Side-chain replacements in a nanobody against an Actinomycetes CSD domain-containing protein

The target was a CSD domain-containing protein from Actinomycetes: MPTGKVKWYDADKGFGFLTRDDGGEVFVHSSALPGGAAALKPGQRVEFGVAEGRRGQQALSVRVLETLPSVEKTVAKQRRKKPEDMVVITEDLIKLLDVVSNTYRRGKHPAPAEAKKIATVLRAVADDLAAP

The starting nanobody, numbered sequentially along its chain, was: QLQLVESGGGLVQAGGSLRLSCTASGSTYLMGWFRQGPGKEREFVASIFTRTGSTYYVDSVKGRFTISRDNAKNTLYLQMNSLKSEDTAVYYCAAVASDSEDGKEHWGKGTRVTVSS

Predicted starting complex, target first:
């Protein structure tokens, strides 16, 4: 099924337009939305059927996609945390890293699953620090 | 000793949803979910810091799974949406006690999740 993004949607008028990932625009009427009354917001990712008519393409059975990262969405997704939140995050990170240090001091590596957890936290904090 | 009790596992069709719960017997600073699929090593899924509620996910579950916590009930949740057959595993709750000096993780006994195609 085609996918794309909501270009704009006017809930008062009950229609809008979608931009297809493969190019072009598709008209969407409120009757094609789940539950018949759902509103769409610009930028939402959607999956839909397409019907060809004399007035152009029209969307059918629109479904708002679960949040699945795209390269562009992943890059744009980061928001800078407040300094007071970063204080607590970094304090907790110090405790976590102290555990890692003690494990190495005992001559051992963290178990693979524990190492993945630690690496995931470290990468997320690095992104927070570098956020624009 | 910190004790963790998981619940909410079961059988679900691909594309379906489940919510796992884990109640802790004491105060924690870090909680998380791990899973072990058939014939696989245990892998990290998601974690949450108790004070900030900051969440961390492995890439394969981002956008599908949500970790959360109810501080009043001392209960950790994992909302699993858009389930796939590769999500089939025993899911384990893990936590570090607030007063831990050595950072030892405590583990629940696990709850089984089966995703049928």
């Amino acid at each position: 099924m085609p996918t794309g993004k909501v270009k704009w949607y006017d809930a008062d008028k009950g229609f809008g337009f979608l931009t297809r990932d493969d190019g072009g625009e598709v008209f969407v009427h409120s009757s094609a939305l789940p539950g018949g009354a759902a509103a769409l917001k610009p930028g939402q990712r959607v999956e839909f059927g397409v019907a060809e008519g004399r007035r152009g393409q029209q969307a059918l059975s629109v479904r708002v996609l679960e949040t699945l990262p795209s390269v562009e969405k992943t890059v744009a997704k980061q928001r800078r945390k407040k300094p007071e939140d970063m204080v607590v995050i970094t304090e907790d990170l110090i405790k976590l890293l102290d555990v890692v240090s003690n494990t190495y001091r005992r001559g051992k590596h963290p178990a693979p699953a524990e190492a993945k957890k630690i690496a995931t936290v470290l990468r997320a904090v690095a992104d927070d620090l570098a956020a624009p | 000793q910190l004790q963790l009790v998981e619940s909410g596992g079961g059988l679900v069709q691909a594309g379906g949803s489940l919510r796992l719960s884990c109640t802790a017997s004491g105060s924690t600073y870090l909680m998380g979910w791990f899973r072990q699929g058939p014939g696989k090593e245990r892998e990290f899924v998601a974690s949450i810091f108790t004070r900030t509620g900051s969440t961390y996910y492995v890439d394969s579950v981002k956008g599908r799974f949500t970790i959360s916590r109810d501080n009043a009930k001392n209960t950790l949740y994992l909302q699993m949406n858009s389930l796939k057959s590769e999500d089939t595993a025993v899911y384990y709750c893990a936590a570090v006690a607030s007063d831990s000096e050595d950072g030892k993780e405590h583990w629940g006994k696990g709850t089984r999740v089966t995703v049928s195609s």

All structures and binding changes were computed rather than measured, reflecting how a predictive model judged each interface.

The first candidate, Tyr56Val, underperformed the starting nanobody in predicted binding. The binder's Tyr56 had rested against target Val121 and Ala124, and the smaller valine probably could not cover this nonpolar patch. No reliable complex emerged, and the start remained the parent sequence, the best design so far and the basis for further replacements.

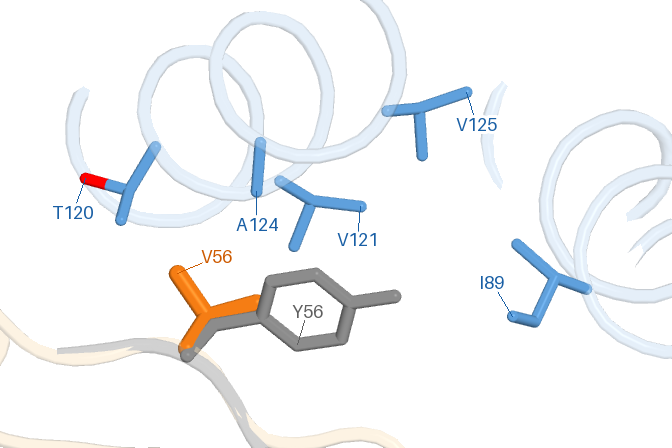
Tyr56Val overlaid on the parent pose, with the old side chain gray, the new one orange and target residues, including Val121 and Ala124, blue. Each close-up shows one of several predicted models, with close polar atoms joined by dashes; the text counts only contacts that most of the models share.

After Tyr29Ala and Glu105Leu, predicted binding deteriorated. The pair removed a ring lying against target Lys95 and an acid forming a salt bridge with target Lys117. Either loss could have mattered, and the candidate's placement was uncertain.

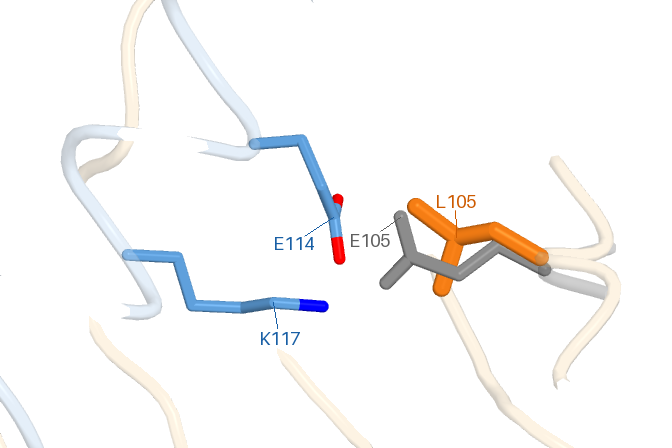
Glu105Leu overlaid on the parent pose beside target Glu114 and Lys117.

Expected affinity after Leu30Phe and Gly103Val stood below that of the parent sequence. The binder's Leu30 had only grazed target Leu96 and Lys117, as its Gly103 had target Val99. Added bulk or lost loop flexibility may have hurt, but without a dependable pose the cause stayed open.

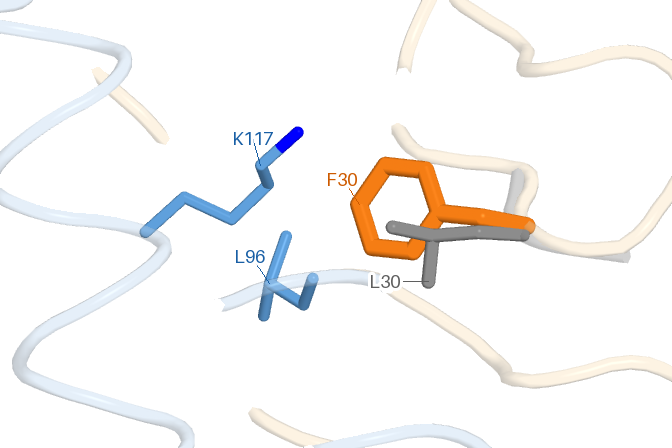
Leu30Phe overlaid on the parent pose near target Leu96 and Lys117.

The Ser47Thr candidate far outperformed the parent sequence in modelled binding. Serine had scarcely reached target Lys117 and Val121, whereas threonine settled against Lys117. Threonine keeps the hydroxyl and adds a methyl group, which plausibly filled a gap beside the lysine's hydrocarbon stem. The replacement was carried forward.

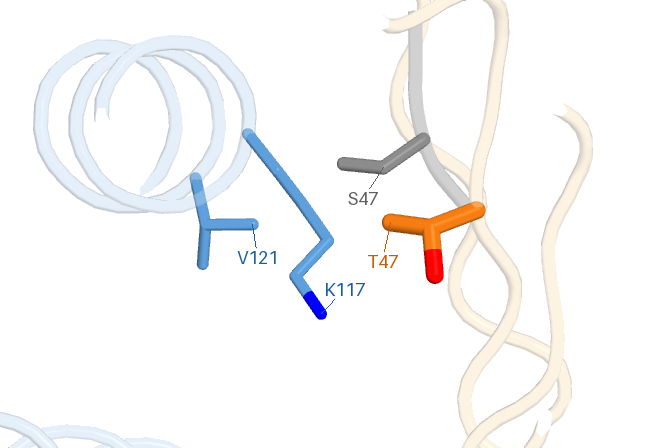
Ser47Thr with target Lys117 and Val121.

After Thr52Ser and Val96Ile, computed binding improved, and both were kept. Ser52 preserved threonine's contact with target Val88 and added a hydrogen bond to target Asp92, while binder position 96 made no steady contact before or after. The binder's Tyr29 gained packing against target Asp92 and hydrogen bonds to the backbone of target Asp92 and Leu96, although binder Arg51 lost a salt bridge to Asp92. Neither replacement could be credited alone.

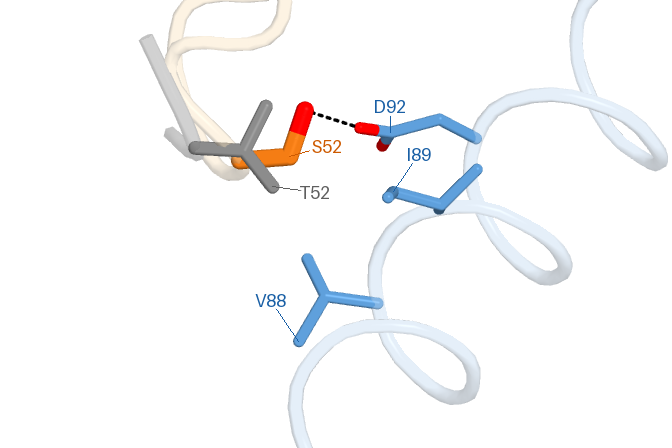
Thr52Ser with target Val88, Ile89 and Asp92.

With Phe49Tyr and Ser54Ile, predicted affinity fell far below that of the parent sequence. The binder's Phe49 had lain against target Asp92 and Val121, and its Ser54 had brushed target Ile89. A buried hydroxyl or a crowded isoleucine might have been responsible, but the modelled complex was too uncertain to tell.

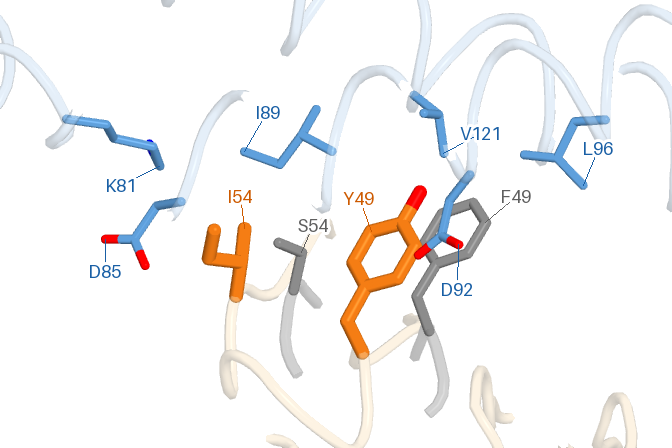
Phe49Tyr and Ser54Ile with target residues including Ile89, Asp92 and Val121.

The candidate with Arg51Phe and Tyr56Asp fell far short of the parent sequence in modelled binding. The binder's Arg51 had touched target Val88 and formed a salt bridge with target Glu91, while its Tyr56 had covered target Val121 and Ala124. No reliable pose remained. A charge on that nonpolar patch was a likely liability, though its effect was not isolated.

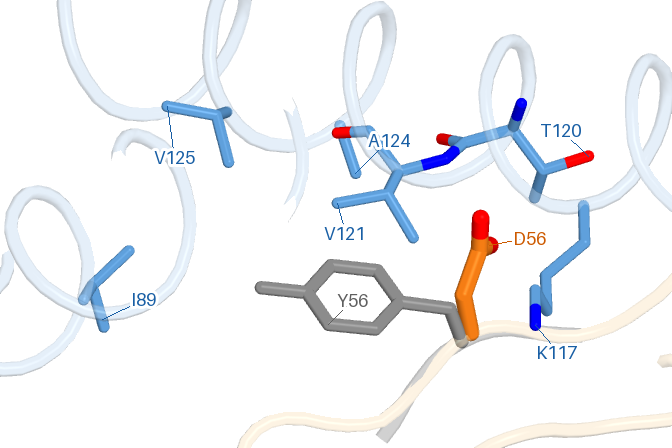
Tyr56Asp overlaid on the parent pose near target Val121, Ala124 and Val125.

After Phe49Arg, expected binding deteriorated sharply. Although arginine could in principle pair with target Asp92, no trustworthy pose resulted. Trading the phenyl ring for a charge beside target Val121 probably cost important hydrophobic packing.

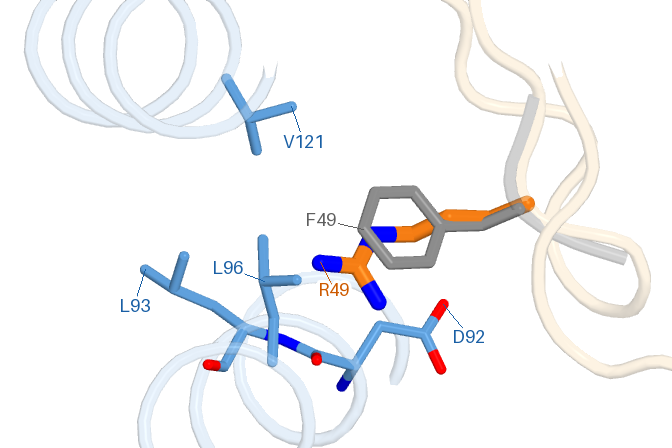
Phe49Arg overlaid on the parent pose near target Asp92, Leu96 and Val121.

Predicted affinity after Tyr29Phe and Ser54Ala stood above that of the parent sequence, and both were retained. Phe29 gave up tyrosine's hydrogen bonds to the target backbone but lay against target Leu96 as well as Asp92 and Lys95, suggesting that a nonpolar ring suited the site. Ala54, like serine, hardly met target Ile89. Binder Leu30 also gained packing against target Lys117, and binder Glu101 a backbone hydrogen bond to target Asn102. Each replacement's share of the gain was unknown.

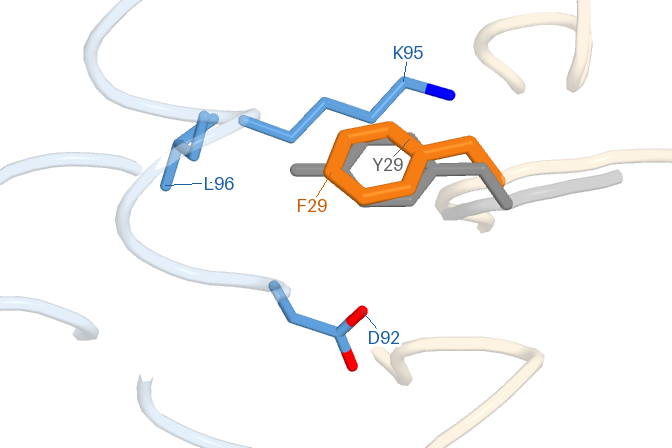
Tyr29Phe with target Asp92, Lys95 and Leu96.

The Phe29Trp candidate paralleled the parent sequence in computed binding and was not kept. The larger ring held target Lys95 and Leu96 but left Asp92. The binder's Leu30 packing and its backbone hydrogen bonds at Ser98 and Glu101 also disappeared, at no evident cost.

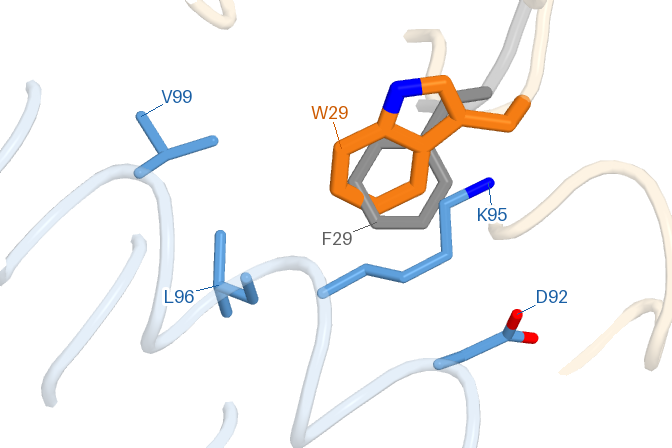
Phe29Trp with target Asp92, Lys95, Leu96 and Val99.

After Arg51Tyr and Gly103Met, predicted binding remained comparable. Tyr51 exchanged the salt bridge to target Glu91 for a hydrogen bond and lay along target Val88, Glu91 and Asp92. Met103 reached target Val99, Val100, Thr103 and Ile118, far beyond glycine's span, and binder Glu101 paired with target Arg106. More contacts brought no clear benefit, so the parent sequence stayed.

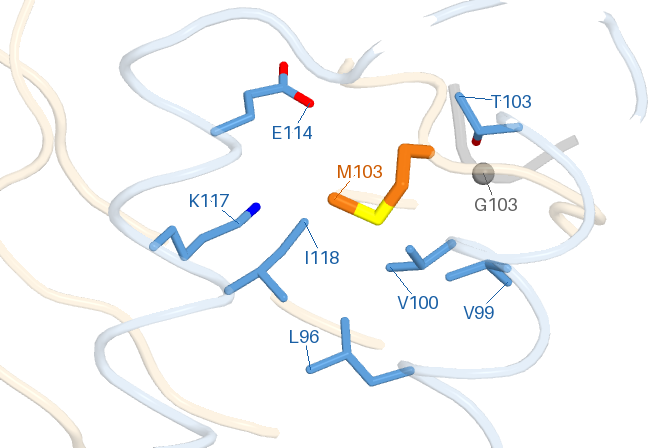
Gly103Met near target Val99, Val100, Thr103 and Ile118, with the parent overlaid on the new pose.

Expected affinity after Glu105Asn stood level with that of the parent sequence, which was retained. Glutamate had bridged to target Lys117 while sitting near the like charge of target Glu114. Asparagine instead hydrogen-bonded to Glu114, so relief from repulsion may have offset the lost attraction.

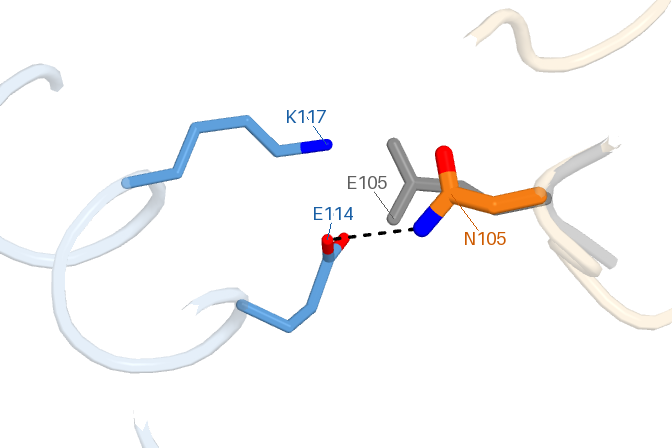
Glu105Asn near target Glu114 and Lys117, with the parent overlaid on the new pose.

The Glu105Tyr candidate underperformed the parent sequence in modelled binding. Tyrosine lay against target Glu114 and Lys117, replacing the salt bridge with a hydrogen bond. The binder's Leu30 and Phe34 both lost their hold on Lys117, suggesting that the ring disturbed the packing around it.

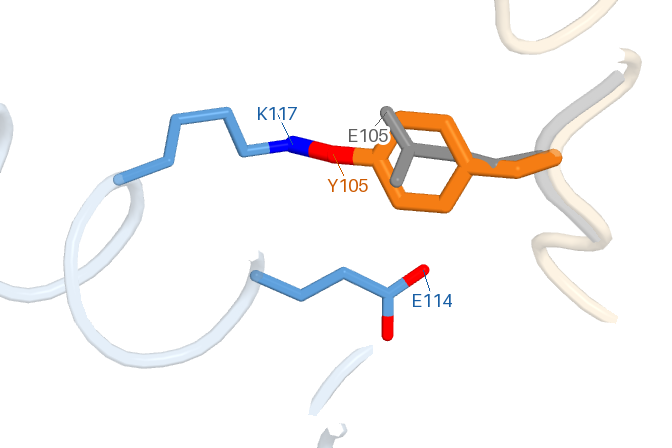
Glu105Tyr with target Glu114 and Lys117.

After Ser52Phe and Ser98Arg, computed binding weakened. Phe52 touched target Asp85, Val88 and Ile89 but forfeited serine's hydrogen bonds to target Asp92, while binder position 98 kept its backbone bond to target Lys95. Binder Arg51 regained its bridge to Asp92, and binder Glu101 lost its bond to target Asn102. The missing hydrogen bonds may have outweighed the gains.

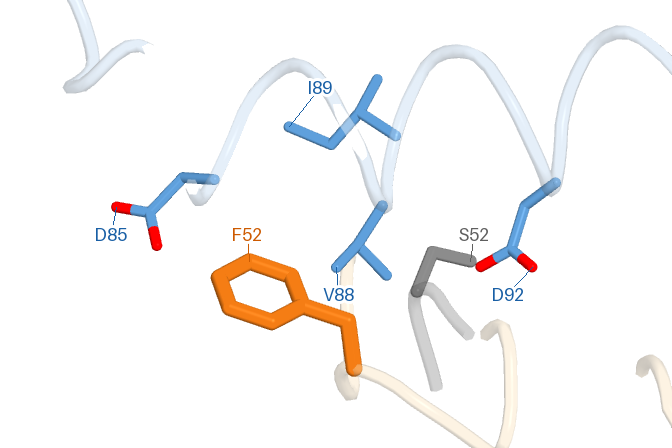
Ser52Phe with target Asp85, Val88, Ile89 and Asp92.

Predicted affinity after Phe29Gln stood below that of the parent sequence. Where the ring had spanned target Asp92, Lys95 and Leu96, glutamine only skimmed Lys95, and binder Ser98 lost its backbone bond to that lysine. A flexible polar chain seemed a poor substitute for an aromatic face.

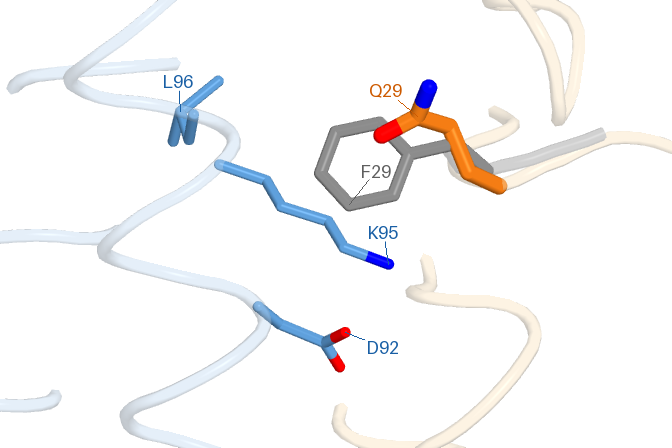
Phe29Gln with target Asp92, Lys95 and Leu96.

The Glu105Asp candidate roughly matched the parent sequence in expected binding and was not adopted. The shorter acid preserved both the salt bridge to target Lys117 and the unfavorable closeness to target Glu114.

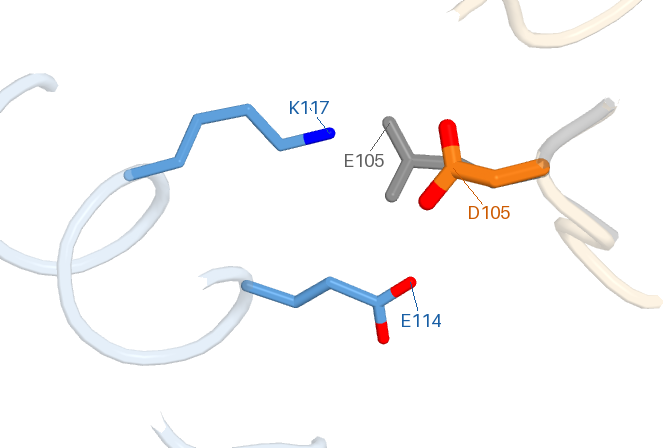
Glu105Asp near target Glu114 and Lys117, with the parent overlaid on the new pose.

After Asp102Ile and Gly103Asp, modelled binding deteriorated greatly. Both positions had made only glancing contact. Now Ile102 met target Val99, Val100, Thr103 and Pro110, and Asp103 formed a salt bridge with target Arg106. However, binder Phe29, Phe44 and Ser98 lost contacts with target Asp92, Lys116 and Lys95, respectively, so the loop's new grip may have displaced the rest of the interface.

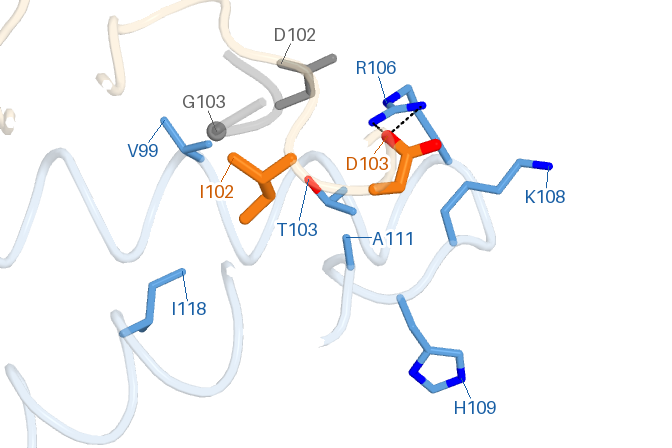
Asp102Ile and Gly103Asp near target Val99, Thr103 and Arg106, with the parent overlaid on the new pose.

The best design carried Tyr29Phe, Ser47Thr, Thr52Ser, Ser54Ala and Val96Ile. Its interface was confidently modelled, and its predicted binding far exceeded that of the start. Its sequence was: QLQLVESGGGLVQAGGSLRLSCTASGSTFLMGWFRQGPGKEREFVATIFTRSGATYYVDSVKGRFTISRDNAKNTLYLQMNSLKSEDTAVYYCAAIASDSEDGKEHWGKGTRVTVSS

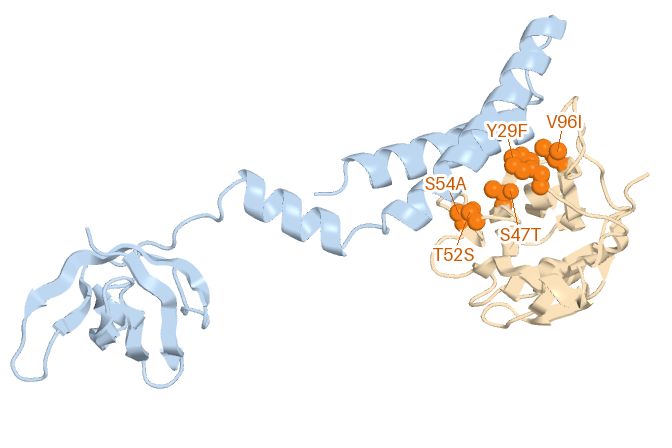
The final complex, with the target pale blue, the binder pale orange and side chains differing from the start as orange spheres.

The predictions favored aromatic binder residues against the target's helices: Phe29 on Asp92, Lys95 and Leu96, Phe49 on Asp92 and Val121, and Tyr56 on Val121, Ala124 and Val125. They strongly favored threonine over serine at binder position 47, which joined Leu30, Phe34 and Phe44 around target Lys117. A small hydrogen-bonding residue at binder position 52 appeared to suit target Asp92, and binder position 105 accepted glutamate, aspartate or asparagine. The predictions disfavored losing the rings at binder positions 29, 49 or 56, placing a bulky ring at 105, and adding loop contacts at the expense of established ones.